# Tuning a nanobody against an Aeromonas nuclease-like protein

We begin with a nanobody that rests all three of its CDR loops on an Aeromonas protein containing a Phage-Barnase-EndoU-ColicinE5/D-RelE like nuclease 2 domain.

The target: MELEDLKGLGVEKRLPAIEQEPPAATQEDAVAVLVSKFGFVGNEASVMMVTPVGDIQVCRGSLPHIVEKRPHARERYVNHAIVTLQNPFEVWEVAYDDGSYRYAFIGTFEERNMMLVVATITPDKILWNFMQSEAKSMNKHRHGKLVYARHK

The starting binder: ELQLVESGGGLVQAGGSLTVSCAASGFRLVQLITGWSRQAPGKERELVAMINIFDDTTYADTVEGRFTISRDNAKNTLYLQMNSLKPEDTAMYYCVAGRYGNGDLTLDTVDYWGQGTQVTVSG

Folding the sequences together gives this model.
């Protein structure tokens, strides 16, 4: 399968630039940014996100995992993650060694920003992680089964 | 699955005010582009107001300055405050939402429609 060159994408294949959230001072504050932007209210344990490949659950208990890997970074891109889930450039279904499957959502934005959002598929469709990335790094996530493409 | 249920429609005199509401379930409105569409008898549908995930609002020229869209995230509810109502505002008002984030909501990109609530402005 020939893959479209992410580095050379035309502007018509990129979403408008969007504003980052400010970096949070602590991990607890970073989680609070995610809680707010994903739309949790009160003590809700989960909320749903609509995507082109079906509904994906966001679990409050999973949010610390997302921010702890890169302090002061991931929460800045929560709006990009939300938009990438809703309007991805591509979605890939990737098999893992343990027999599970995950979605890799590829987000493309103006100013050459790229976004990876990963969700589980089995047993449940749950947001797993997201990160800002560069075009070169994104190609390693573009394998398995292509299940959605915005421009096809 | 996202469900949108409108309420608050009714009969109002010209120059009056009315608020219509849209209760959402299944998903959080803060994650979607949401808005209000209307259709008068014999007319094409018209998007009159929208609010995006960044809280930016946009209005049709026909209602700007008179209508205000707002969203209560804690109640997962969208509102349309309609002031200075005119007989030409008579229409079925629909709560609408789109799944694709940071673009403008257009009639072609609406993914979800409510059942509608009737607003009738008598002159």
């Amino acid at each position: 399968m020939e893959l479209e060159d992410l580095k050379g994408l035309g502007v018509e294949k990129r979403l408008p630039a969007i504003e980052q959230e400010p970096p949070a001072a602590t991990q607890e504050d970073a989680v609070a940014v995610l809680v707010s932007k994903f739309g949790f209210v009160g003590n809700e344990a989960s909320v749903m996100m609509v995507t082109p490949v079906g509904d994906i659950q966001v679990c409050r208990g999973s949010l610390p995992h997302i921010v702890e890997k890169r302090p002061h970074a991931r929460e800045r891109y929560v709006n990009h993650a939300i938009v990438t889930l809703q309007n991805p450039f591509e979605v890939w279904e990737v098999a893992y060694d343990d027999g599970s499957y995950r979605y890799a959502f590829i987000g493309t934005f103006e100013e050459r920003n790229m976004m990876l959002v990963v969700a589980t598929i089995t047993p449940d469709k749950i947001l797993w992680n997201f990160m800002q990335s560069e075009a070169k790094s994104m190609n390693k996530h573009r394998h398995g089964k292509l299940v959605y493409a915005r421009h096809k | 699955e996202l469900q949108l249920v409108e309420s608050g429609g009714g009969l109002v005199q010209a120059g009056g005010s009315l608020t219509v509401s849209c209760a959402a379930s299944g998903f959080r409105l803060v994650q979607l582009i949401t808005g209000w569409s209307r259709q008068a008898p014999g007319k094409e549908r018209e998007l009159v107001a929208m609010i995006n995930i960044f809280d930016d609002t946009t209005y049709a020229d026909t209602v700007e300055g008179r209508f205000t869209i707002s969203r209560d995230n804690a109640k997962n509810t969208l509102y349309l405050q309609m002031n200075s109502l005119k007989p030409e505002d008579t229409a079925m008002y629909y709560c609408v939402a789109g799944r694709y984030g940071n673009g403008d909501l257009t009639l072609d990109t609406v993914d979800y429609w409510g059942q509608g609530t009737q607003v009738t402005v008598s002159g």

Numbering is sequential along each chain, with no antibody scheme. CDR1 lies against the target's strand from Val47 to Val50 and the stretch around Gly39. CDR2 meets target Ile18 and Asn79, while CDR3 covers the area around target Gln86. Every structure and binding effect here is a prediction, and none is an experimental finding. We compare each mutant with the incumbent, the best design so far.

## Mutant 1: R28Y and Y100S

Binder Arg28 forms a salt bridge with target Glu44 and hydrogen-bonds to the Gly39 backbone. Binder Tyr100 rests against target Gln86 and Asn87. Replacing both brings a large predicted loss, and no reliable pose emerges. Tyrosine cannot make that salt bridge and serine has no ring, so either could be responsible.

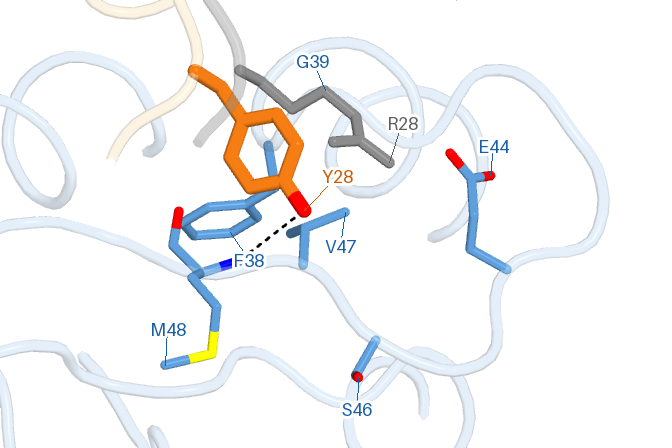
R28Y, with the old side chain gray, the new one orange, and target residues including Gly39 and Glu44 blue. Here and below, any dashes link polar atoms that lie close in one sampled model; the description keeps to bonds found in a majority of the models.

## Mutant 2: T57I and Y100D

Binder Thr57, in CDR2, has no steady partner, while Tyr100 lies on target Gln86 and Asn87. The calculation disfavors the pair and leaves the pose uncertain. Trading a packed ring for a short, charged side chain is a plausible cost, though we cannot separate the mutations.

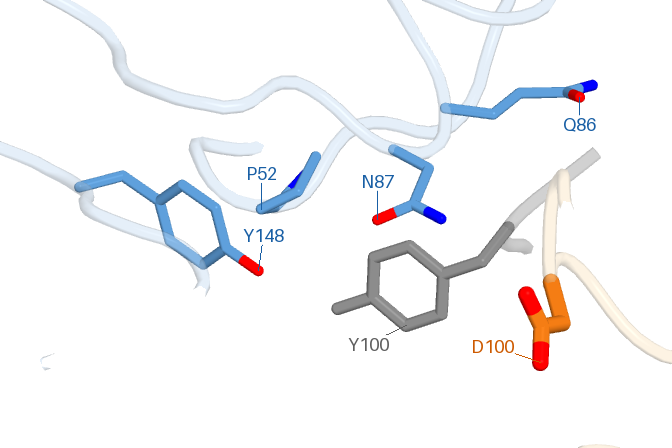
Y100D beside target Pro52, Gln86 and Asn87.

## Mutant 3: V30K and Q31F

In CDR1, Val30 grazes target Lys37 and Gly39, and its neighbor Gln31 hydrogen-bonds to the backbone of target Phe38. This mutant shows a predicted loss and cannot be placed reliably. Phenylalanine lacks glutamine's hydrogen-bonding amide, and the new lysine might repel target Lys37.

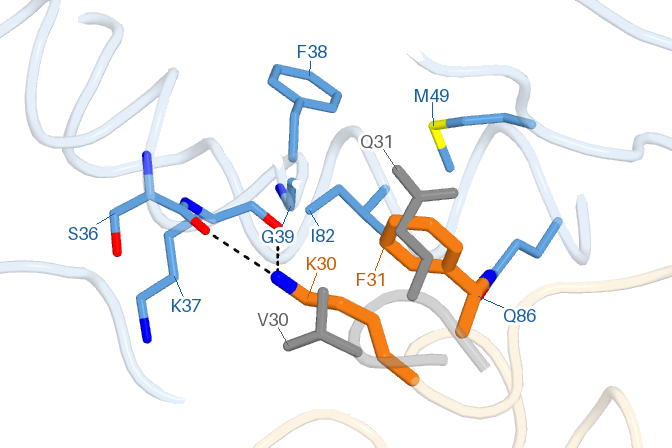
Q31F and V30K with target Lys37, Phe38, Met49 and Gln86.

## Mutant 4: Y100F

Now we remove only the hydroxyl of binder Tyr100, beside target Gln86 and Asn87. The prediction is about level, so the incumbent stays. Phe100 contacts target Thr51, Pro52 and Gln86, and binder Arg28 picks up target Val41. The hydroxyl appears dispensable.

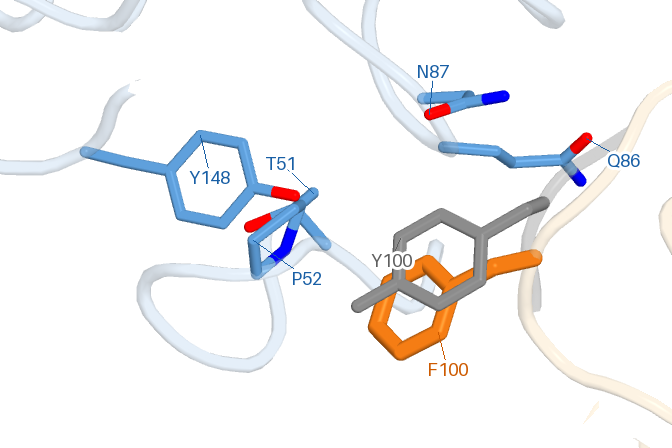
Y100F near target Thr51, Pro52 and Gln86.

## Mutant 5: I53F and Y100T

Binder Ile53, in CDR2, brushes target Lys37, Ile82 and Val83, and binder Tyr100 meets target Gln86 and Asn87. The combination is disfavored by the calculation, with no dependable pose. Phenylalanine may crowd the target's helices, or threonine may be too small to replace a ring.

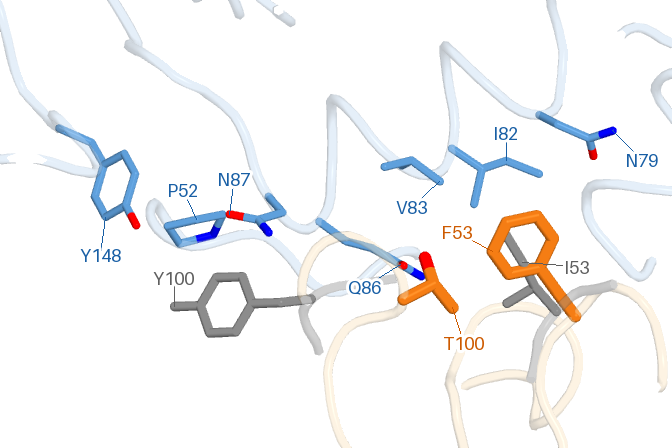
Y100T and I53F, overlaid on the incumbent's pose, with target Ile82, Val83, Gln86 and Asn87.

## Mutant 6: I53E

Here binder Ile53, in light contact with those helices, changes alone. The result is a predicted loss and an uncertain placement. A carboxylate probably sits poorly beside the target's nonpolar Ile82 and Val83, even with Lys37 nearby.

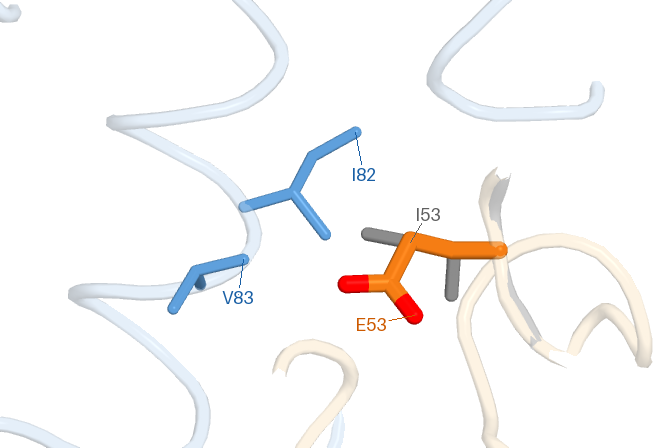
I53E, overlaid on the incumbent's pose, beside target Ile82 and Val83.

## Mutant 7: F27V and T58K

Binder Phe27, in CDR1, spreads across target Met48, Met49, Val50 and Asp55, while Thr58, in CDR2, makes no lasting contact. We get a predicted gain, and both mutations enter the incumbent. Val27 reaches only target Val50, binder Lys58 finds no steady partner, and binder Arg99 gains target Gln86. These contacts do not clearly explain the gain.

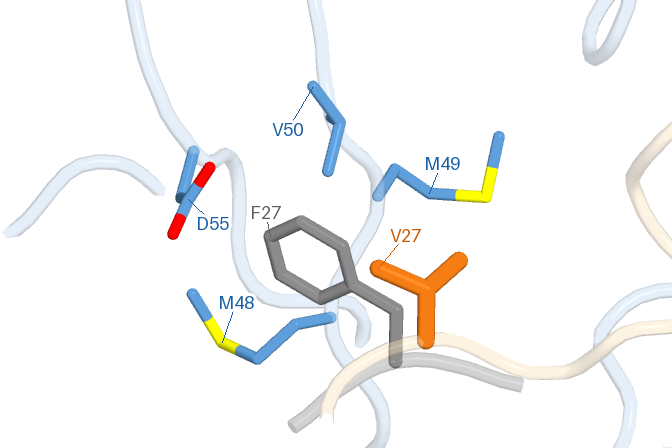
F27V against target Met48, Met49, Val50 and Asp55.

## Mutant 8: G101I

Gly101, in the binder's CDR3, skims target Leu15 and Asn87. Isoleucine leaves the prediction essentially unchanged and is not kept. It only grazes target Asn87, so its bulk apparently finds little to do.

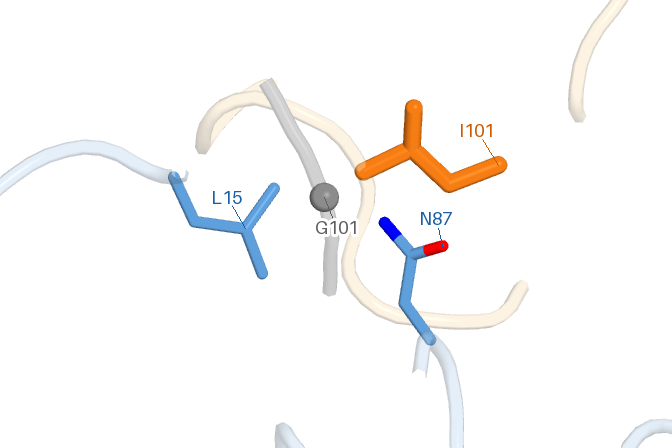
G101I near target Leu15 and Asn87.

## Mutant 9: Q31N and D55G

Binder Gln31 bonds to the target's Phe38 backbone and lies against Met49. The binder's own Asp55, in CDR2, has no stable contact. The calculation strongly disfavors this mutant and gives no trustworthy pose. Asparagine, one carbon shorter, may fall short of that backbone, while glycine could loosen CDR2.

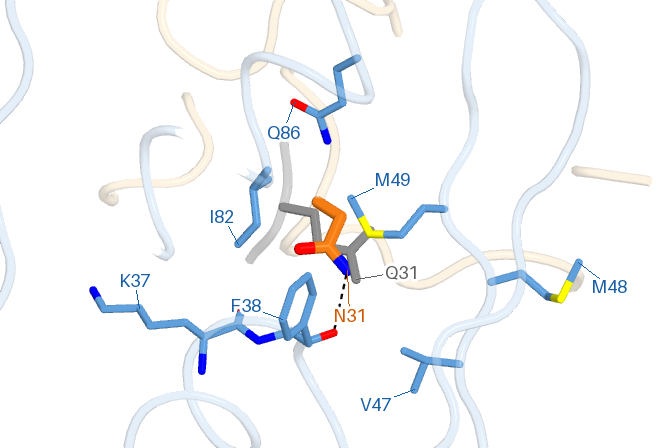
Q31N among target Phe38, Met48, Met49 and Gln86.

## Mutant 10: Q31N and N52D

The same mutation of binder Gln31, the partner of target Phe38, now comes with one at CDR2's Asn52, which has no regular target contact. The predicted loss is large and the pose unresolved. Two such losses sharing Q31N suggest that glutamine's reach matters, although neither isolates it.

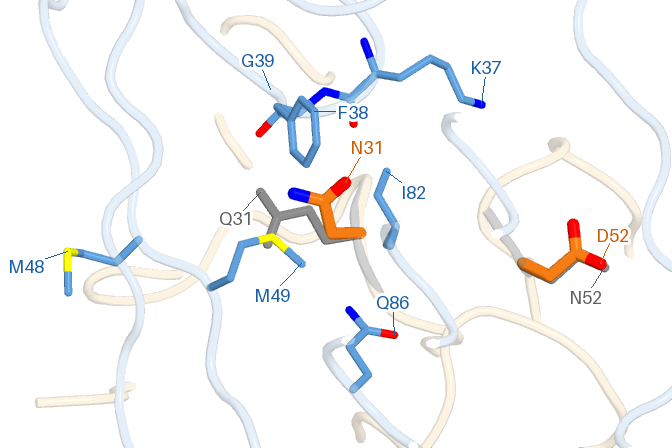
Q31N and N52D, overlaid on the incumbent's pose, with target Phe38, Met49 and Gln86.

## Mutant 11: G101S

We return to binder Gly101, at the edge of target Leu15 and Asn87. Serine is favored by the calculation and joins the incumbent. Its own contacts remain faint, but binder Gln31 gains a hydrogen bond to the target's Met48 backbone. The effect may be indirect. Simply replacing a flexible glycine seems insufficient, since isoleucine made little difference.

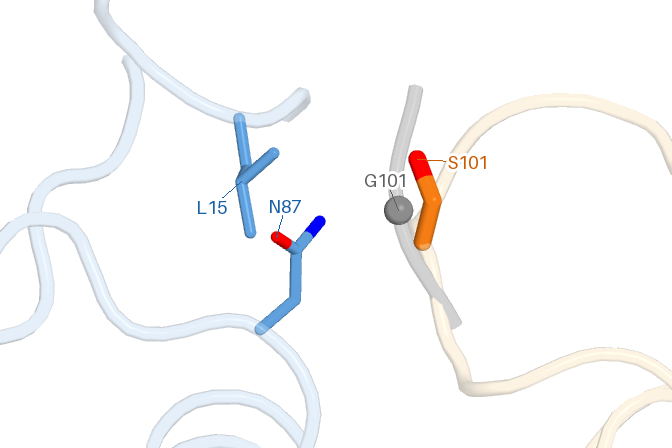
G101S beside target Leu15 and Asn87.

## Mutant 12: V27F

Binder Val27, touching only target Val50, reverts to phenylalanine. This gives a predicted gain and a new incumbent. The ring again covers target Met48, Met49, Val50 and Asp55, which probably suit a broad side chain. That hints that T58K drove the gain in mutant 7, though it is not tested alone.

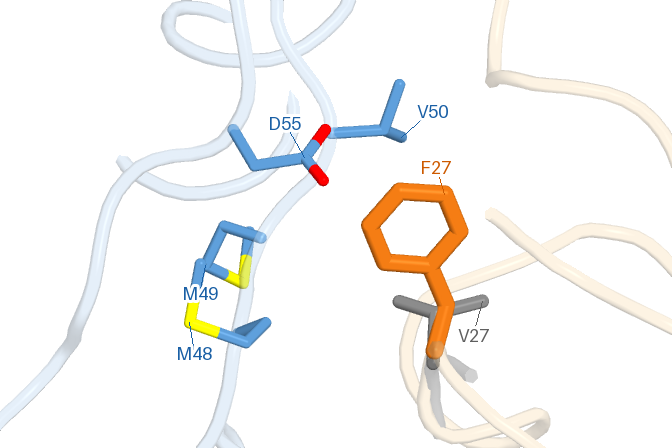
V27F against target Met48, Met49, Val50 and Asp55.

## Mutant 13: F27Y and S101Q

Binder Phe27 lies on that same patch, and Ser101 lightly touches target Leu15, Pro16 and Asn87. The calculation favors the pair, so both carry forward. Tyr27 rests on target Met48, Val50 and Asp55 and hydrogen-bonds to that aspartate, while binder Gln101 just brushes target Asn87. The new bond is an attractive explanation, but either mutation could contribute.

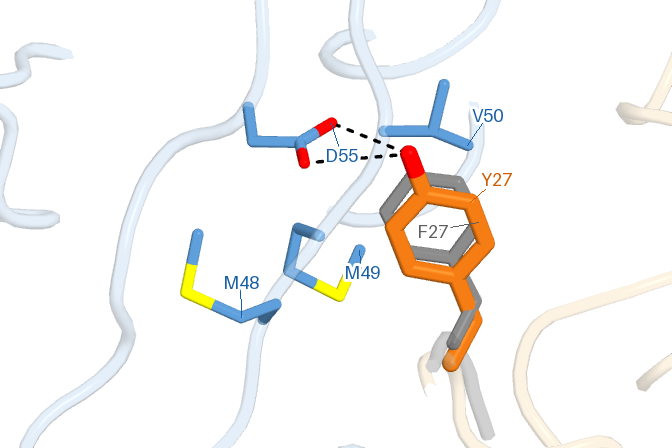
F27Y with target Met48, Met49, Val50 and Asp55.

## Mutant 14: R28S and N102F

Binder Arg28 engages target Gly39, Val41, Val47 and Glu44, while CDR3's Asn102 now only skims target Leu15 and Pro16. A large predicted loss follows. Ser28 merely rests on target Gly39, without the salt bridge or hydrogen bond. Binder Phe102 finds target Leu15 and Arg150. Losing arginine's charge and reach is the likelier cause, though the ring may share the blame.

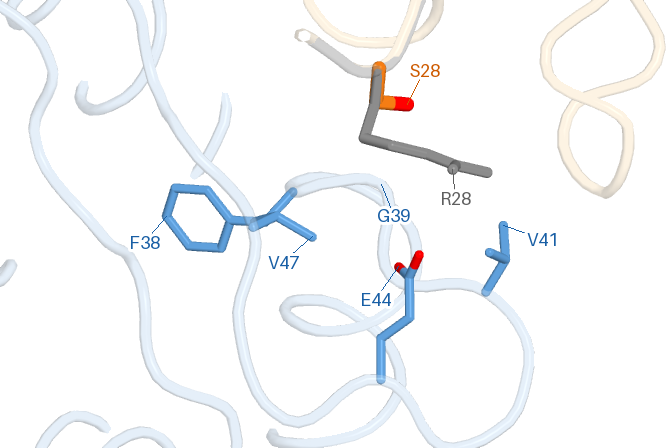
R28S near target Gly39, Val41, Glu44 and Val47.

## Mutant 15: R99Q

Arg99, in the binder's CDR3, lies against target Val50 and Gln86. Glutamine is strongly disfavored by the calculation. It keeps Val50 but loses Gln86, and binder Ile53 loses a backbone hydrogen bond to target Lys37. The long arginine may help seat the binder beyond its own loop.

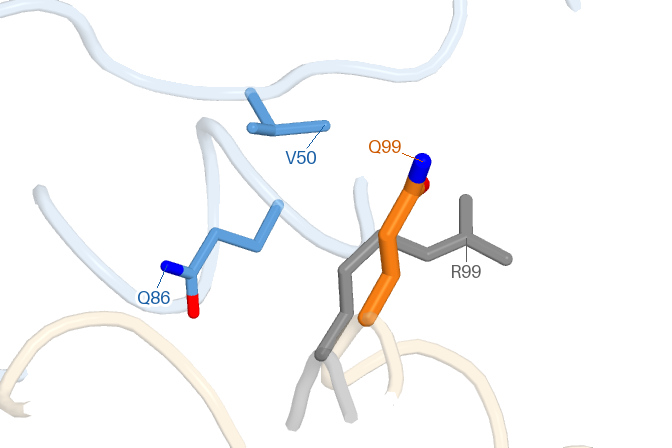
R99Q beside target Val50 and Gln86.

## Mutant 16: V30A

Binder Val30 makes glancing contact with the target from Ser36 to Gly39. Trimming it produces a predicted loss. Alanine grazes only Gly39, so valine's light coverage, or its influence on CDR1's shape, seems to count.

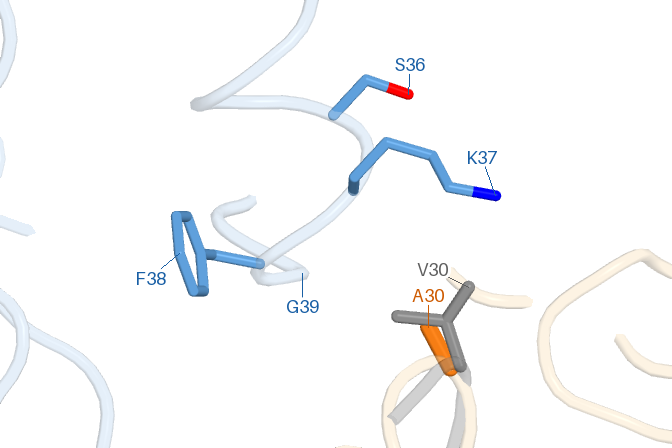
V30A with target Ser36, Lys37, Phe38 and Gly39.

## Mutant 17: Y27H

Binder Tyr27 covers target Met48 and Val50 and hydrogen-bonds to target Asp55. The calculation disfavors histidine, and the incumbent stands. His27 keeps those interactions and adds target Met49, so the contacts do not explain the loss. Perhaps its smaller, more polar ring suits this largely nonpolar patch less well.

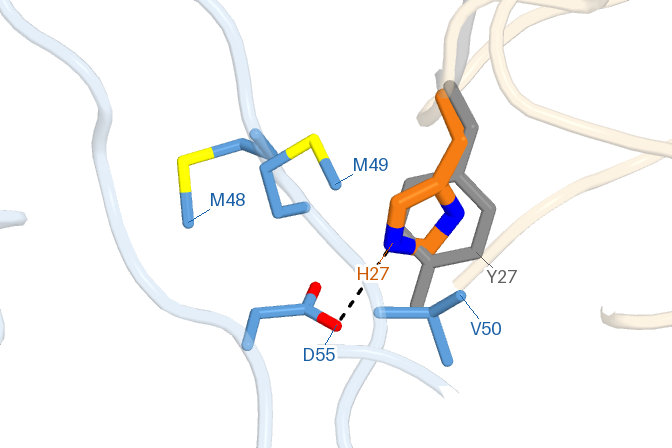
Y27H against target Met48, Met49, Val50 and Asp55.

## What this target wants

The best design overall is mutant 13, which differs from the start by F27Y, T58K and G101Q. It shows a large predicted gain over that start, with a confidently modelled interface.

Its sequence: ELQLVESGGGLVQAGGSLTVSCAASGYRLVQLITGWSRQAPGKERELVAMINIFDDTKYADTVEGRFTISRDNAKNTLYLQMNSLKPEDTAMYYCVAGRYQNGDLTLDTVDYWGQGTQVTVSG

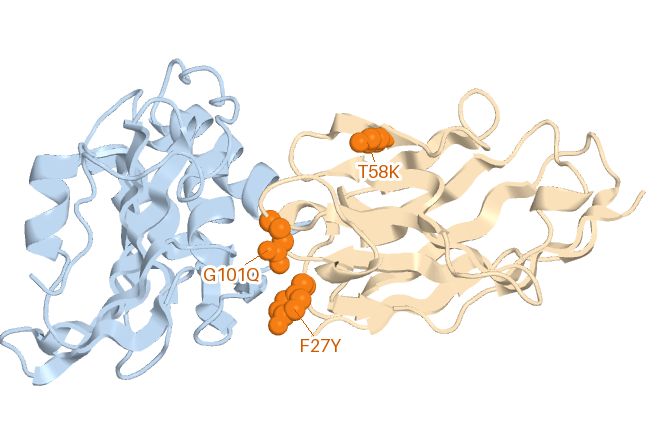
The final complex, with the target pale blue, the binder pale orange, and side chains that differ from the start as orange spheres.

The predictions favor an interface anchored by CDR1. They prefer a large aromatic ring at binder position 27, where tyrosine can also bond to target Asp55. They favor arginine at 28, reaching target Glu44 and Gly39, valine over alanine at 30, and glutamine at 31, long enough to bond to the backbones of target Phe38 and Met48.

In CDR3, they favor Arg99 against target Val50 and Gln86, and a ring at 100, with or without its hydroxyl. In CDR2, the best design keeps nonpolar Ile53, along with the untested Phe54 on target Ile18 and Asn79. Binder Lys58 and a polar residue at 101 accompany predicted gains, for reasons the contacts leave open.

By these predictions, we should avoid shortening binder residues 28, 31 and 99, putting an acid at 53, and trading the rings at 27 and 100 for smaller side chains. For 28, 31 and 100, that advice rests on paired mutations and is less certain.